Q: The target is an HNH endonuclease from Bacteroidota: MNTKVYYGEKLFDPRWIAKRKHILNRDQFKCVHCKRSEVKLHVHHRQYHIIKRLNVHADPWDYADNLLITLCESCHSKGHRLYEVPIKYI

The starting antibody Fv, numbered sequentially along each chain, is: VH: EVQLVQSGAEVKKPGESLKISCKGSGYIFILFDIGWVRQMPGEGLEWLGIIDPLYSNIKYSPSFQGQVTISVDKSINTAYLHWSSLKASDTAMYFCAREFIPDSDDSGEWFPFDPWGQGTLVTVSS VL: EIQMTQSPSTLSASVGDRVTITCRASQSVSYDLAWYQQKPGKAPKLLIYKASYLLSGVPSRFSASGSGTEFTLTISGLQPDDFATYYCQQDYRFPFAFGQGTKVEIK

Computed backbone of the complex, before any changes:
Amino acid sequence: MNTKVYYGEKLFDPRWIAKRKHILNRDQFKCVHCKRSEVKLHVHHRQYHIIKRLNVHADPWDYADNLLITLCESCHSKGHRLYEVPIKYI
Amino acid sequence: EVQLVQSGAEVKKPGESLKISCKGSGYIFILFDIGWVRQMPGEGLEWLGIIDPLYSNIKYSPSFQGQVTISVDKSINTAYLHWSSLKASDTAMYFCAREFIPDSDDSGEWFPFDPWGQGTLVTVSS
Amino acid sequence: EIQMTQSPSTLSASVGDRVTITCRASQSVSYDLAWYQQKPGKAPKLLIYKASYLLSGVPSRFSASGSGTEFTLTISGLQPDDFATYYCQQDYRFPFAFGQGTKVEIK
């Protein structure tokens, strides 16, 4: 199952919008890798969680802060070419 | 309904201070950035800057840096544009506008504006 | 800074005409281009985002395309309500920038 499909609708939920802004603020509204702030920034999950009891993905806002990271488009694209995002059963 | 309601028209003299307001309603105010746009008489639109109301992260246009101050009072869902000393060249219509978050699965933090406030006409003359 | 240039500055047209407005960016803005309509004495209204996506409630006679440095807005079958000034805007990087505008007038 494609994990992006489960997040698409939830990316407009107020809880995700608030979480995203929290992570942007932690990362000083800059790409963590290249430190640029004049470019578009994205908040990405470093791993995806599947809740064993329900066999569903955790909601995008229901992650510890250290499992999210702010990157610009360029640095994010480099990461995807090198690694798949791991899945953890919780 | 999402609405931005701006303060009324102002007539001022050079050297006076001014703070105009933009009150948001019908949505969770702190979750959406507010931008300010100037339109001089008979001219086009100029982006002044944008503020994140939750954390007060502000970006100014370099052309306006140091000339105006953007701020928010999140307890009353209101954004402000402030001049400490007006000039005749500040005569213009000033709009506030809320960021539009499009239906896309991987968008960045910056978006175009929808909706807009009705505008505040500021006239500065001696 | 990224500069946005529209053409033409003024366009005279009749009801029923097909009109096309172009917007050129001084450097690539990818698909991060919006179009606004403004009538005299009124606030601008968002029509198009991400170069080609119509906002809900915008008539289907409006369409837009482009990427990178070249963008177009097309009105197919111009209506009386469409006589206004149109602006493009890049939201690719700070500082954001508008084109100088295109006024669509009754011929």
């Amino acid at each position: 199952m494609n994990t992006k499909v489960y997040y698409g609708e939830k990316l407009f939920d107020p809880r995700w919008i608030a979480k995203r802004k929290h992570i942007l603020n932690r990362d000083q509204f800059k790409c963590v890798h290249c430190k640029r702030s004049e470019v578009k920034l994205h908040v990405h999950h470093r791993q995806y969680h599947i809740i064993k009891r329900l066999n569903v993905h955790a909601d995008p806002w229901d992650y510890a802060d250290n499992l999210l990271i702010t990157l610009c488009e360029s640095c994010h694209s480099k990461g995807h070419r090198l690694y798949e995002v791991p899945i953890k059963y919780i | 309904e999402v609405q931005l309601v701006q303060s009324g028209a102002e007539v001022k003299k050079p050297g006076e201070s001014l703070k105009i307001s933009c009150k948001g309603s019908g949505y969770i105010f702190i979750l959406f950035d507010i931008g300010w746009v100037r339109q001089m008489p008979g001219e086009g639109l100029e982006w002044l800057g944008i503020i994140d109301p939750l954390y007060s992260n502000i970006k100014y246009s370099p052309s306006f840096q140091g000339q105006v101050t953007i701020s928010v009072d999140k307890s009353i869902n209101t954004a402000y544009l402030h001049w400490s000393s007006l000039k005749a060249s500040d005569t213009a219509m000033y709009f506030c506008a809320r960021e539009f978050i499009p239906d896309s699965d991987d968008s960045g933090e910056w978006f175009p504006f929808d909706p807009w406030g009705q505008g505040t006409l500021v006239t500065v003359s001696s | 800074e990224i500069q946005m240039t529209q053409s033409p500055s003024t366009l005279s047209a009749s009801v029923g005409d097909r009109v096309t407005i172009t917007c050129r960016a001084s450097q690539s803005v990818s698909y991060d281009l919006a179009w606004y309509q403004q009538k005299p004495g009124k606030a601008p209204k968002l029509l198009i985002y991400k170069a080609s996506y119509l906002l809900s409630g915008v008539p289907s006679r409006f369409s837009a395309s482009g990427s990178g440095t070249e963008f177009t807005l097309t009105i197919s079958g111009l209506q009386p309500d469409d006589f206004a000034t149109y602006y493009c805007q890049q939201d690719y990087r700070f500082p954001f920038a508008f084109g100088q505008g295109t006024k669509v007038e009754i011929k």

A: All structures and binding outcomes here are computed predictions, and none has been measured.

Q: Do the replacements VH D33W, VH K59Y and VL D91T hurt predicted binding?

A: Yes, badly. VH Asp33 in CDR-H1 forms a salt bridge with target Lys21, which tryptophan cannot keep, while the other two positions only graze the target. The variant has no reliable pose, so that loss is just a possible cause.

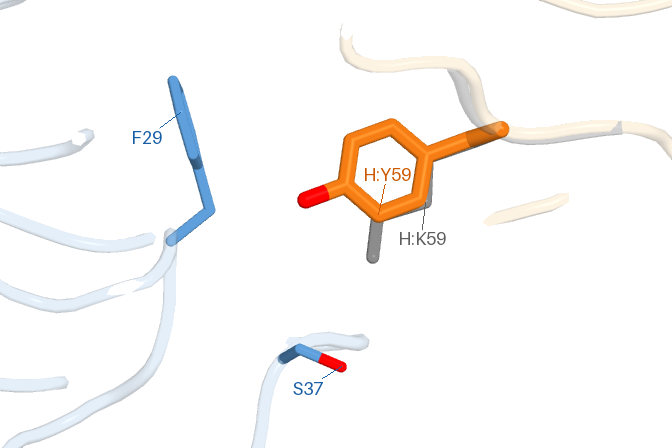
VH K59Y is overlaid on the earlier pose near target Phe29 and Ser37, with the old side chain gray, the new one orange and target residues blue. Here and below, any dashes link polar atoms that lie close in one sampled model; the text goes by what most predictions agree on, which may be fewer bonds.

Q: Do VH L31D, VH D33S and VL D32G leave binding unchanged?

A: No, predicted binding falls sharply. VH Leu31 lies against target Pro14, Ile17 and Ala18, a nonpolar patch ill suited to aspartate. The other replacements remove the acids paired with target Lys21 and Lys40. No dependable pose emerges, and the effects cannot be separated.

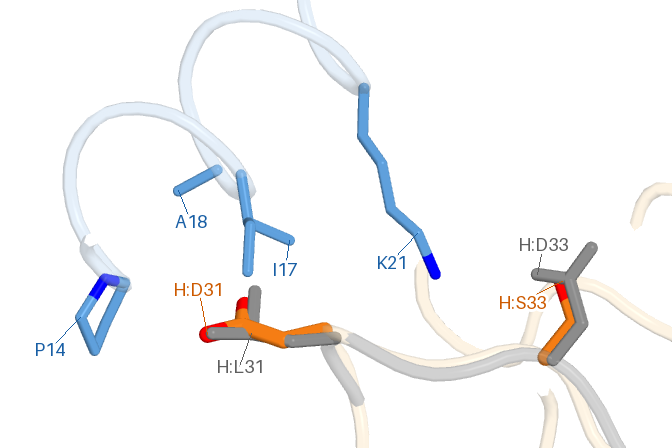
VH L31D and D33S are shown with target Pro14, Ile17, Ala18 and Lys21.

Q: True or false: VL D32Y would outperform the starting design.

A: True, it is predicted to bind better. In CDR-L1, tyrosine gives up the salt bridge to target Lys40 but still rests against it, and also contacts and hydrogen-bonds to target Glu73. VL Asp91 takes over the salt bridge, and VL Lys50 no longer crowds that lysine with a like charge. Tyrosine seems to add reach while the charge stays paired. This becomes the working design.

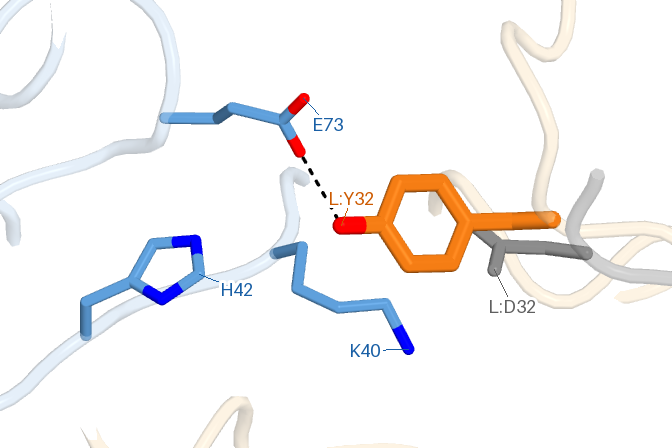
VL D32Y is shown with target Lys40, His42 and Glu73.

Q: Do VH Y55K, VL R93F and VL F94L improve binding?

A: No, predicted binding is far worse, with no trustworthy pose. VH Tyr55 in CDR-H2 covers target Lys21, His22, Asn25 and Phe29, and lysine there would put a positive charge near Lys21. In CDR-L3, VL Arg93 and Phe94 both engage target Glu38. Any of the three could be responsible.

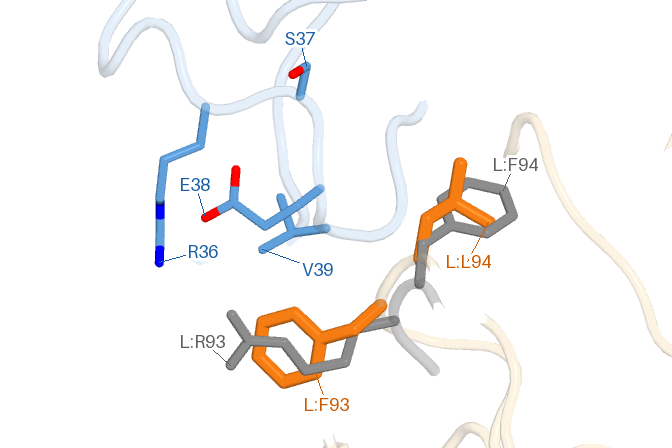
VL R93F and F94L are shown with target Arg36, Ser37, Glu38 and Val39.

Q: Is a variant with VH I30N, L31E and L54I worse than the working design?

A: Yes, far worse in the prediction, and its pose is unresolved. VH Ile30 hardly reaches target Lys21, whereas VH Leu54 leans on it. Charge at VH 31, facing the nonpolar patch, is a plausible but unisolated culprit.

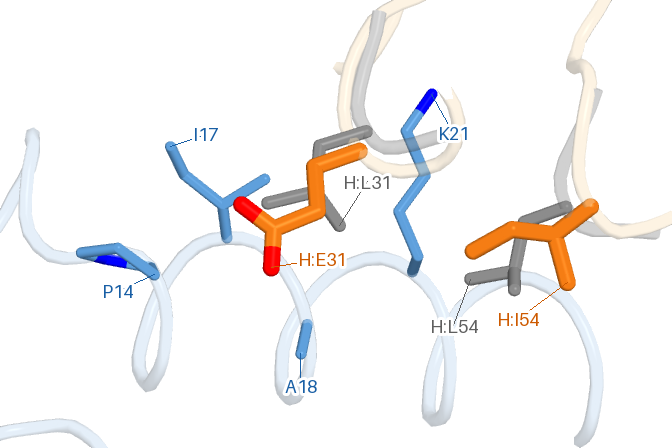
VH L31E and L54I are shown with target Pro14, Ile17, Ala18 and Lys21.

Q: Does VH Y55H hurt binding?

A: Yes, the predicted loss is large. Histidine keeps target Lys21 and Asn25 but loses His22 and Phe29. New polar contacts elsewhere do not compensate, suggesting that this surface needs the larger ring.

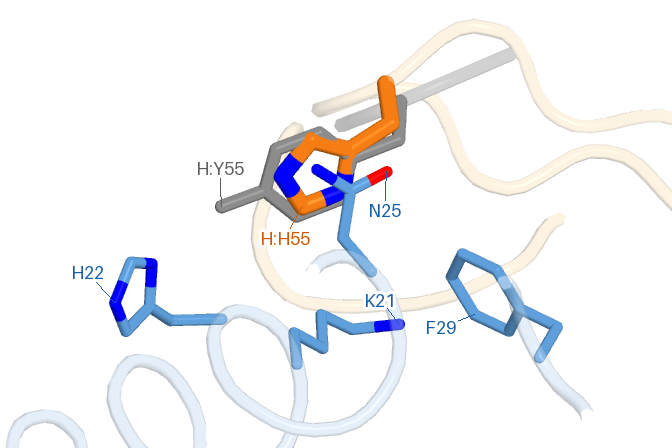
VH Y55H is shown with target Lys21, His22, Asn25 and Phe29.

Q: Do VH D103Y, D105T and S107L leave binding unchanged?

A: Yes, predicted binding is about the same. In CDR-H3, Tyr103 keeps the contact with target Phe12 and adds Glu9, while positions 105 and 107 only skim the target before and after. VH Trp110 loses target Leu41. The replacements are not kept.

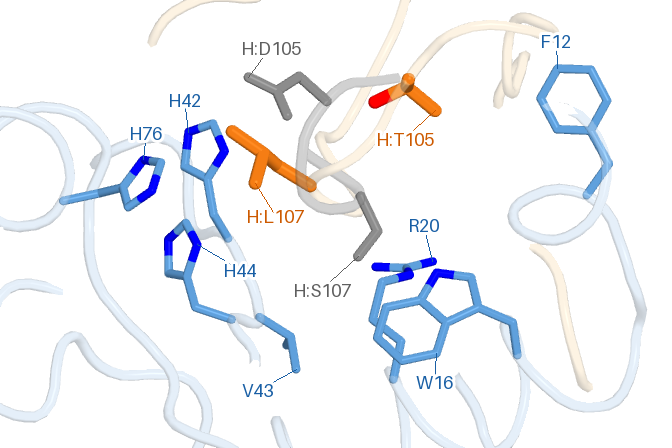
VH S107L and D105T are shown with target residues including Trp16, Arg20, His42 and Val43.

Q: True or false: VL D91P would outperform the working design.

A: False, it is predicted to bind far worse. VL Asp91 holds target Lys40 through a salt bridge and a backbone hydrogen bond. Proline removes the charge and constrains the CDR-L3 backbone. Either could matter, but there is no credible pose to inspect.

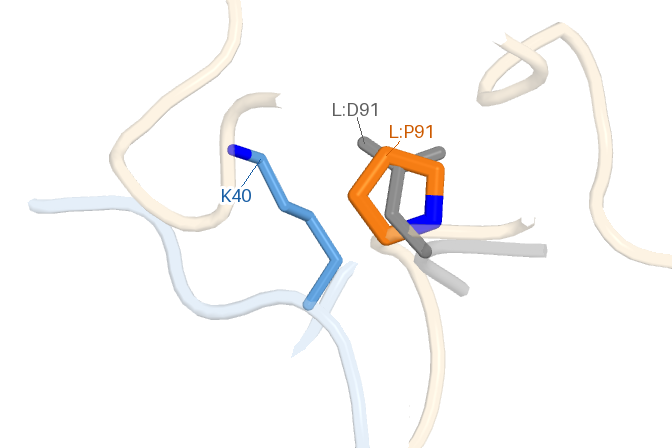
VL D91P is shown with target Lys40.

Q: Do VH L31D, VH Y55Q and VL F94Y improve binding?

A: No, predicted binding is much weaker, without a settled pose. The variant puts an acid against the target's Pro14 patch, removes the ring covering target Phe29 and adds a hydroxyl near target Glu38. The first two echo earlier losses, though neither is isolated here.

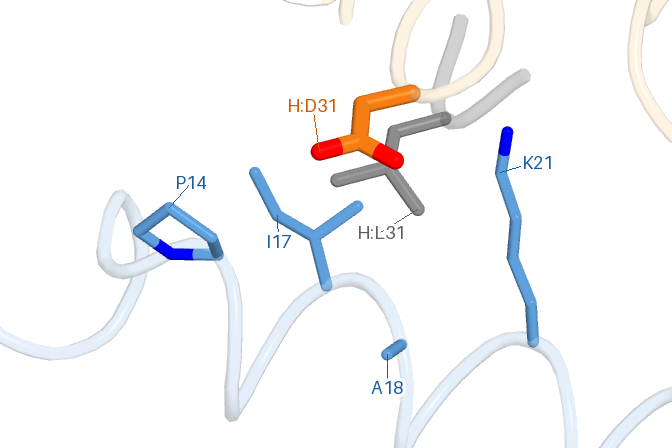
VH L31D is shown with target Pro14, Ile17, Ala18 and Lys21.

Q: Is a variant with VH D103E, VH E109T and VL R93M worse than the working design?

A: No, it is predicted to be better. Where VH Glu109 makes only glancing contacts, threonine nestles against target Leu24 and Leu41 and hydrogen-bonds with Lys40 and the Leu41 backbone. VL Met93 keeps contact with target Glu38 and Val39, giving up the Glu38 salt bridge but also the like charge near target Arg36. VH Glu103 stays on target Phe12. Closer fit and less repulsion may both contribute, and all three replacements enter the working design.

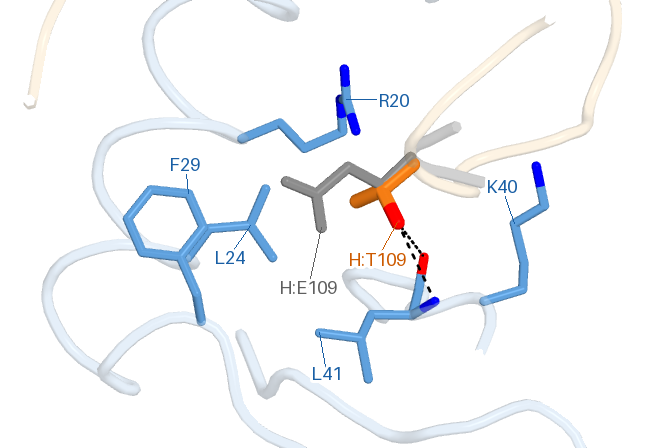
VH E109T is shown with target Arg20, Leu24, Phe29, Lys40 and Leu41.

Q: Does VH D106G hurt binding?

A: No, predicted binding is essentially unchanged. Aspartate only brushes target Leu11, while glycine makes backbone hydrogen bonds to target Trp16 and Arg20, and VH Ser107 bonds to target His42 and Val43. These contacts do not explain the tie. Asp106 stays.

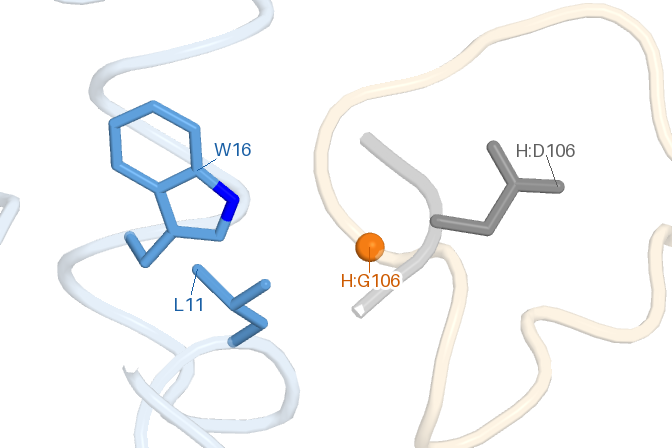
VH D106G is shown with target Leu11 and Trp16, with the old binder overlaid on the new pose.

Q: Do VH I101L, S104D and F111W leave binding unchanged?

A: No, predicted binding goes up. Their own contacts change little: VH Leu101 stays on target Ile17, Asp104 newly grazes target Lys4 and Phe12, and Trp111 remains marginal. However, VH Asp106 gains a backbone hydrogen bond to target Trp16, and VH Ser107 bonds to target His42 and the Val43 backbone. CDR-H3 may sit better, though similar bonds bring no gain with D106G, so the cause is uncertain. All three are carried forward.

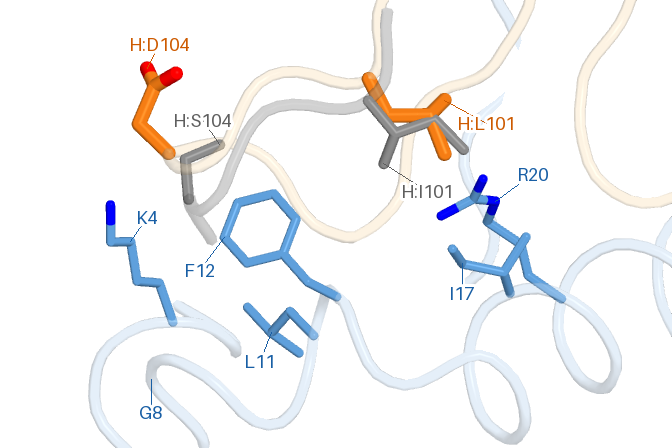
VH I101L and S104D are shown with target residues including Lys4, Phe12 and Ile17.

Q: True or false: VH D104N would outperform the working design.

A: False, the two are predicted to roughly tie. Asparagine loses the faint contacts with target Lys4 and Phe12, so the charge here seems to matter little. Asp104 stays.

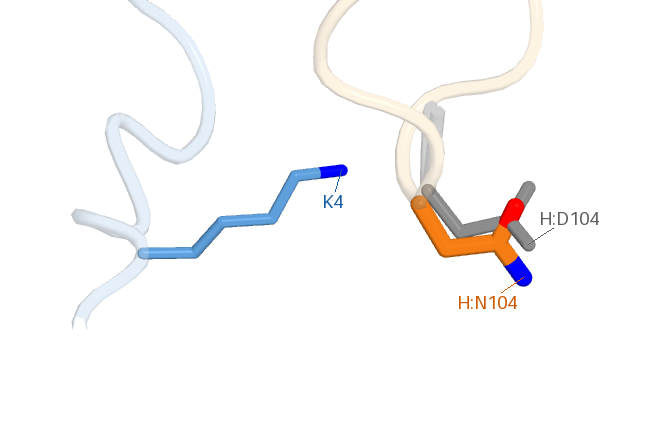
VH D104N is shown with target Lys4.

Q: Do VH S107A, VH T109Y and VL Y32E improve binding?

A: No, they make predicted binding worse. VH Ala107 loses the hydrogen bonds to target His42 and Val43. VH Tyr109 adds target Phe29 but loses a bond to Lys40. VL Glu32 pairs with target Lys40 but abandons Glu73 and His42, and VH Asp106 also loses its hold. The thinner hydrogen-bond network may explain the drop.

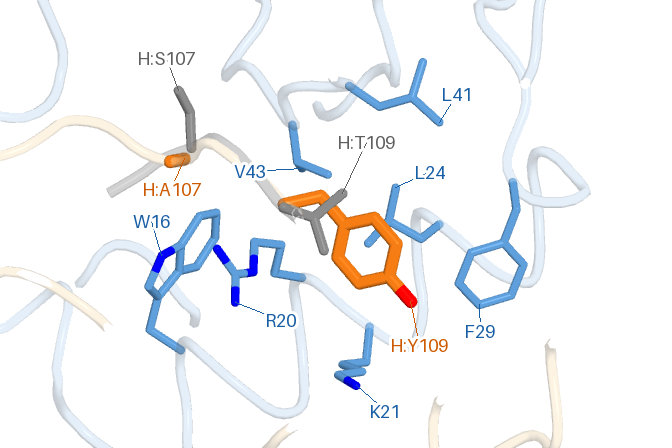
VH T109Y and S107A are shown with target residues including Leu24, Phe29, Leu41 and Val43.

Q: Is VH L31W worse than the working design?

A: Yes, it is predicted to be worse. Tryptophan keeps target Pro14 and Ile17 but loses Ala18, and VH Ile28 comes off Pro14. The patch appears to need the right size as well as nonpolar character.

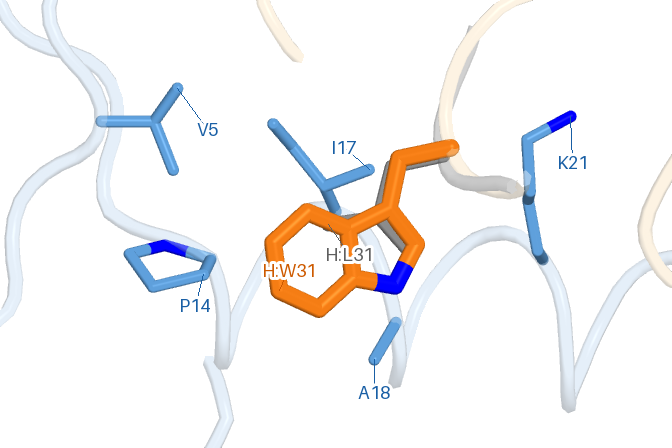
VH L31W is shown with target residues including Pro14, Ile17 and Ala18.

Q: Does VH Y55H hurt binding in the current working design?

A: Yes, predicted binding drops. Histidine again loses target His22 and Phe29, and VH Asp106 loses its backbone bond to target Arg20. The preference for tyrosine holds in both backgrounds.

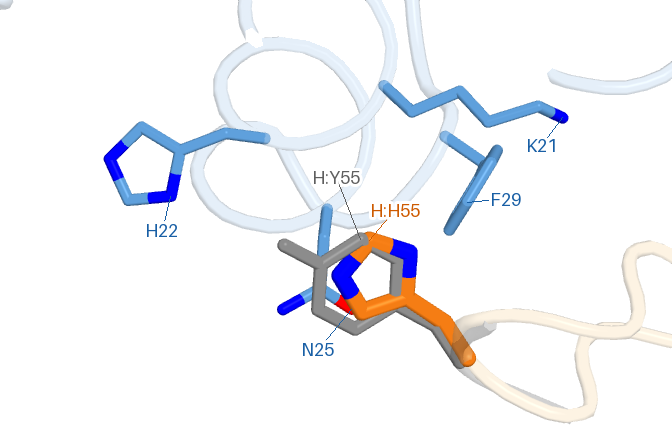
VH Y55H is shown with target Lys21, His22, Asn25 and Phe29.

Q: Do VH Y55R, D105Y and D106Y leave binding unchanged?

A: No, predicted binding falls steeply. VH Arg55 retains only target Asn25, and VH Asn57 and Trp110 both lose target Phe29. VH Tyr105 reaches target Val5, while VH Tyr106 trades contacts with target Thr3, Leu11, Trp16 and Arg20 for His44 and His76. The new contacts apparently cannot replace the old ones.

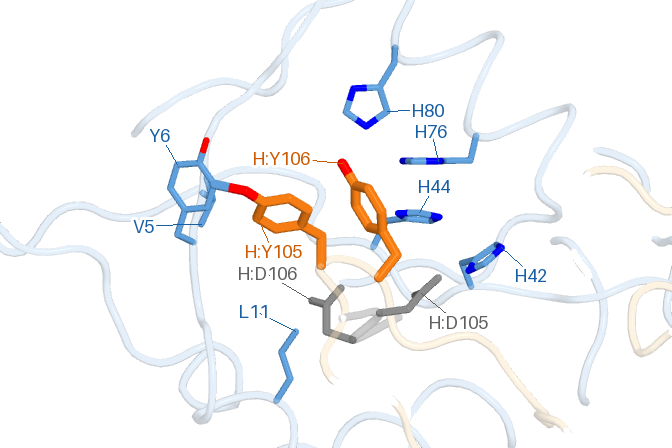
VH D106Y and D105Y are shown with target residues including Val5, Leu11, His44 and His76.

Q: True or false: VH D33S, VH W110Y and VL Y92F together would outperform the working design.

A: False, they are predicted to bind far worse. VH Ser33 loses the salt bridge to target Lys21. VH Tyr110 keeps the backbone bond to target Lys40 but none of tryptophan's packing against Phe29, Ser37, Val39 and Leu41. VL Phe92 likewise keeps its backbone bond while losing packing against target Val39 and Lys40. Backbone bonds alone seem insufficient, though the blame cannot be divided.

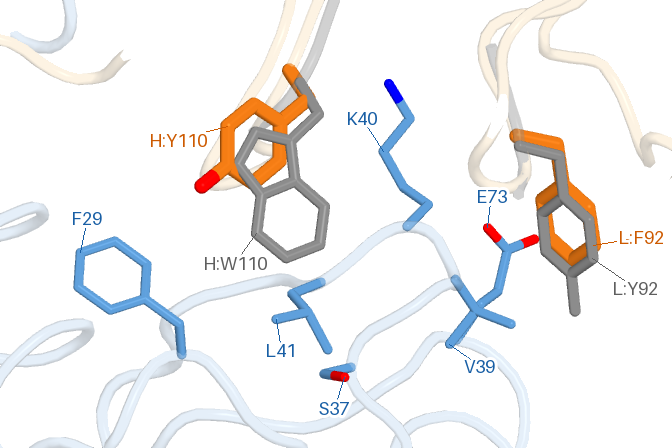
VH W110Y and VL Y92F are shown with target residues including Phe29, Val39, Lys40 and Leu41.

Q: Which design is best overall?

A: The working design carrying VH I101L, D103E, S104D, E109T and F111W with VL D32Y and R93M. It is predicted to bind far better than the start, with moderate confidence in the interface.

Its sequence is: VH: EVQLVQSGAEVKKPGESLKISCKGSGYIFILFDIGWVRQMPGEGLEWLGIIDPLYSNIKYSPSFQGQVTISVDKSINTAYLHWSSLKASDTAMYFCAREFLPEDDDSGTWWPFDPWGQGTLVTVSS VL: EIQMTQSPSTLSASVGDRVTITCRASQSVSYYLAWYQQKPGKAPKLLIYKASYLLSGVPSRFSASGSGTEFTLTISGLQPDDFATYYCQQDYMFPFAFGQGTKVEIK

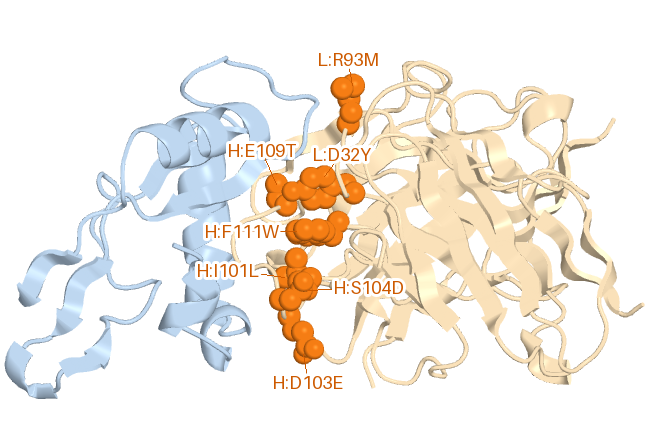
The final complex shows the target in pale blue, the binder in pale orange and side chains changed from the start as orange spheres.

Q: What does this target want from a binder?

A: Along the target's helical surface, the predictions favor a medium-sized nonpolar residue at VH 31 against Pro14, Ile17 and Ala18, acids at VH 33 and 52 for Lys21, and tyrosine at VH 55 reaching His22 and Phe29.

Around target residues 38 to 43, they favor backbone hydrogen bonds supported by side-chain packing. The best design supplies these through VH Ser107, Thr109 and Trp110 and VL Tyr92, Met93 and Phe94, although several of those preferences rest on combined replacements. Single replacements support tyrosine at VL 32, spanning target Lys40 and Glu73, and aspartate over proline at VL 91.

The predictions argue against tryptophan at VH 31, histidine at VH 55 and proline at VL 91. Less directly, they discourage acids at VH 31, positive charge at VH 55, losing VH Asp33 and shrinking VH Trp110. Asparagine at VH 104 and glycine at VH 106 appear tolerated, but extra contacts alone do not guarantee better predicted binding.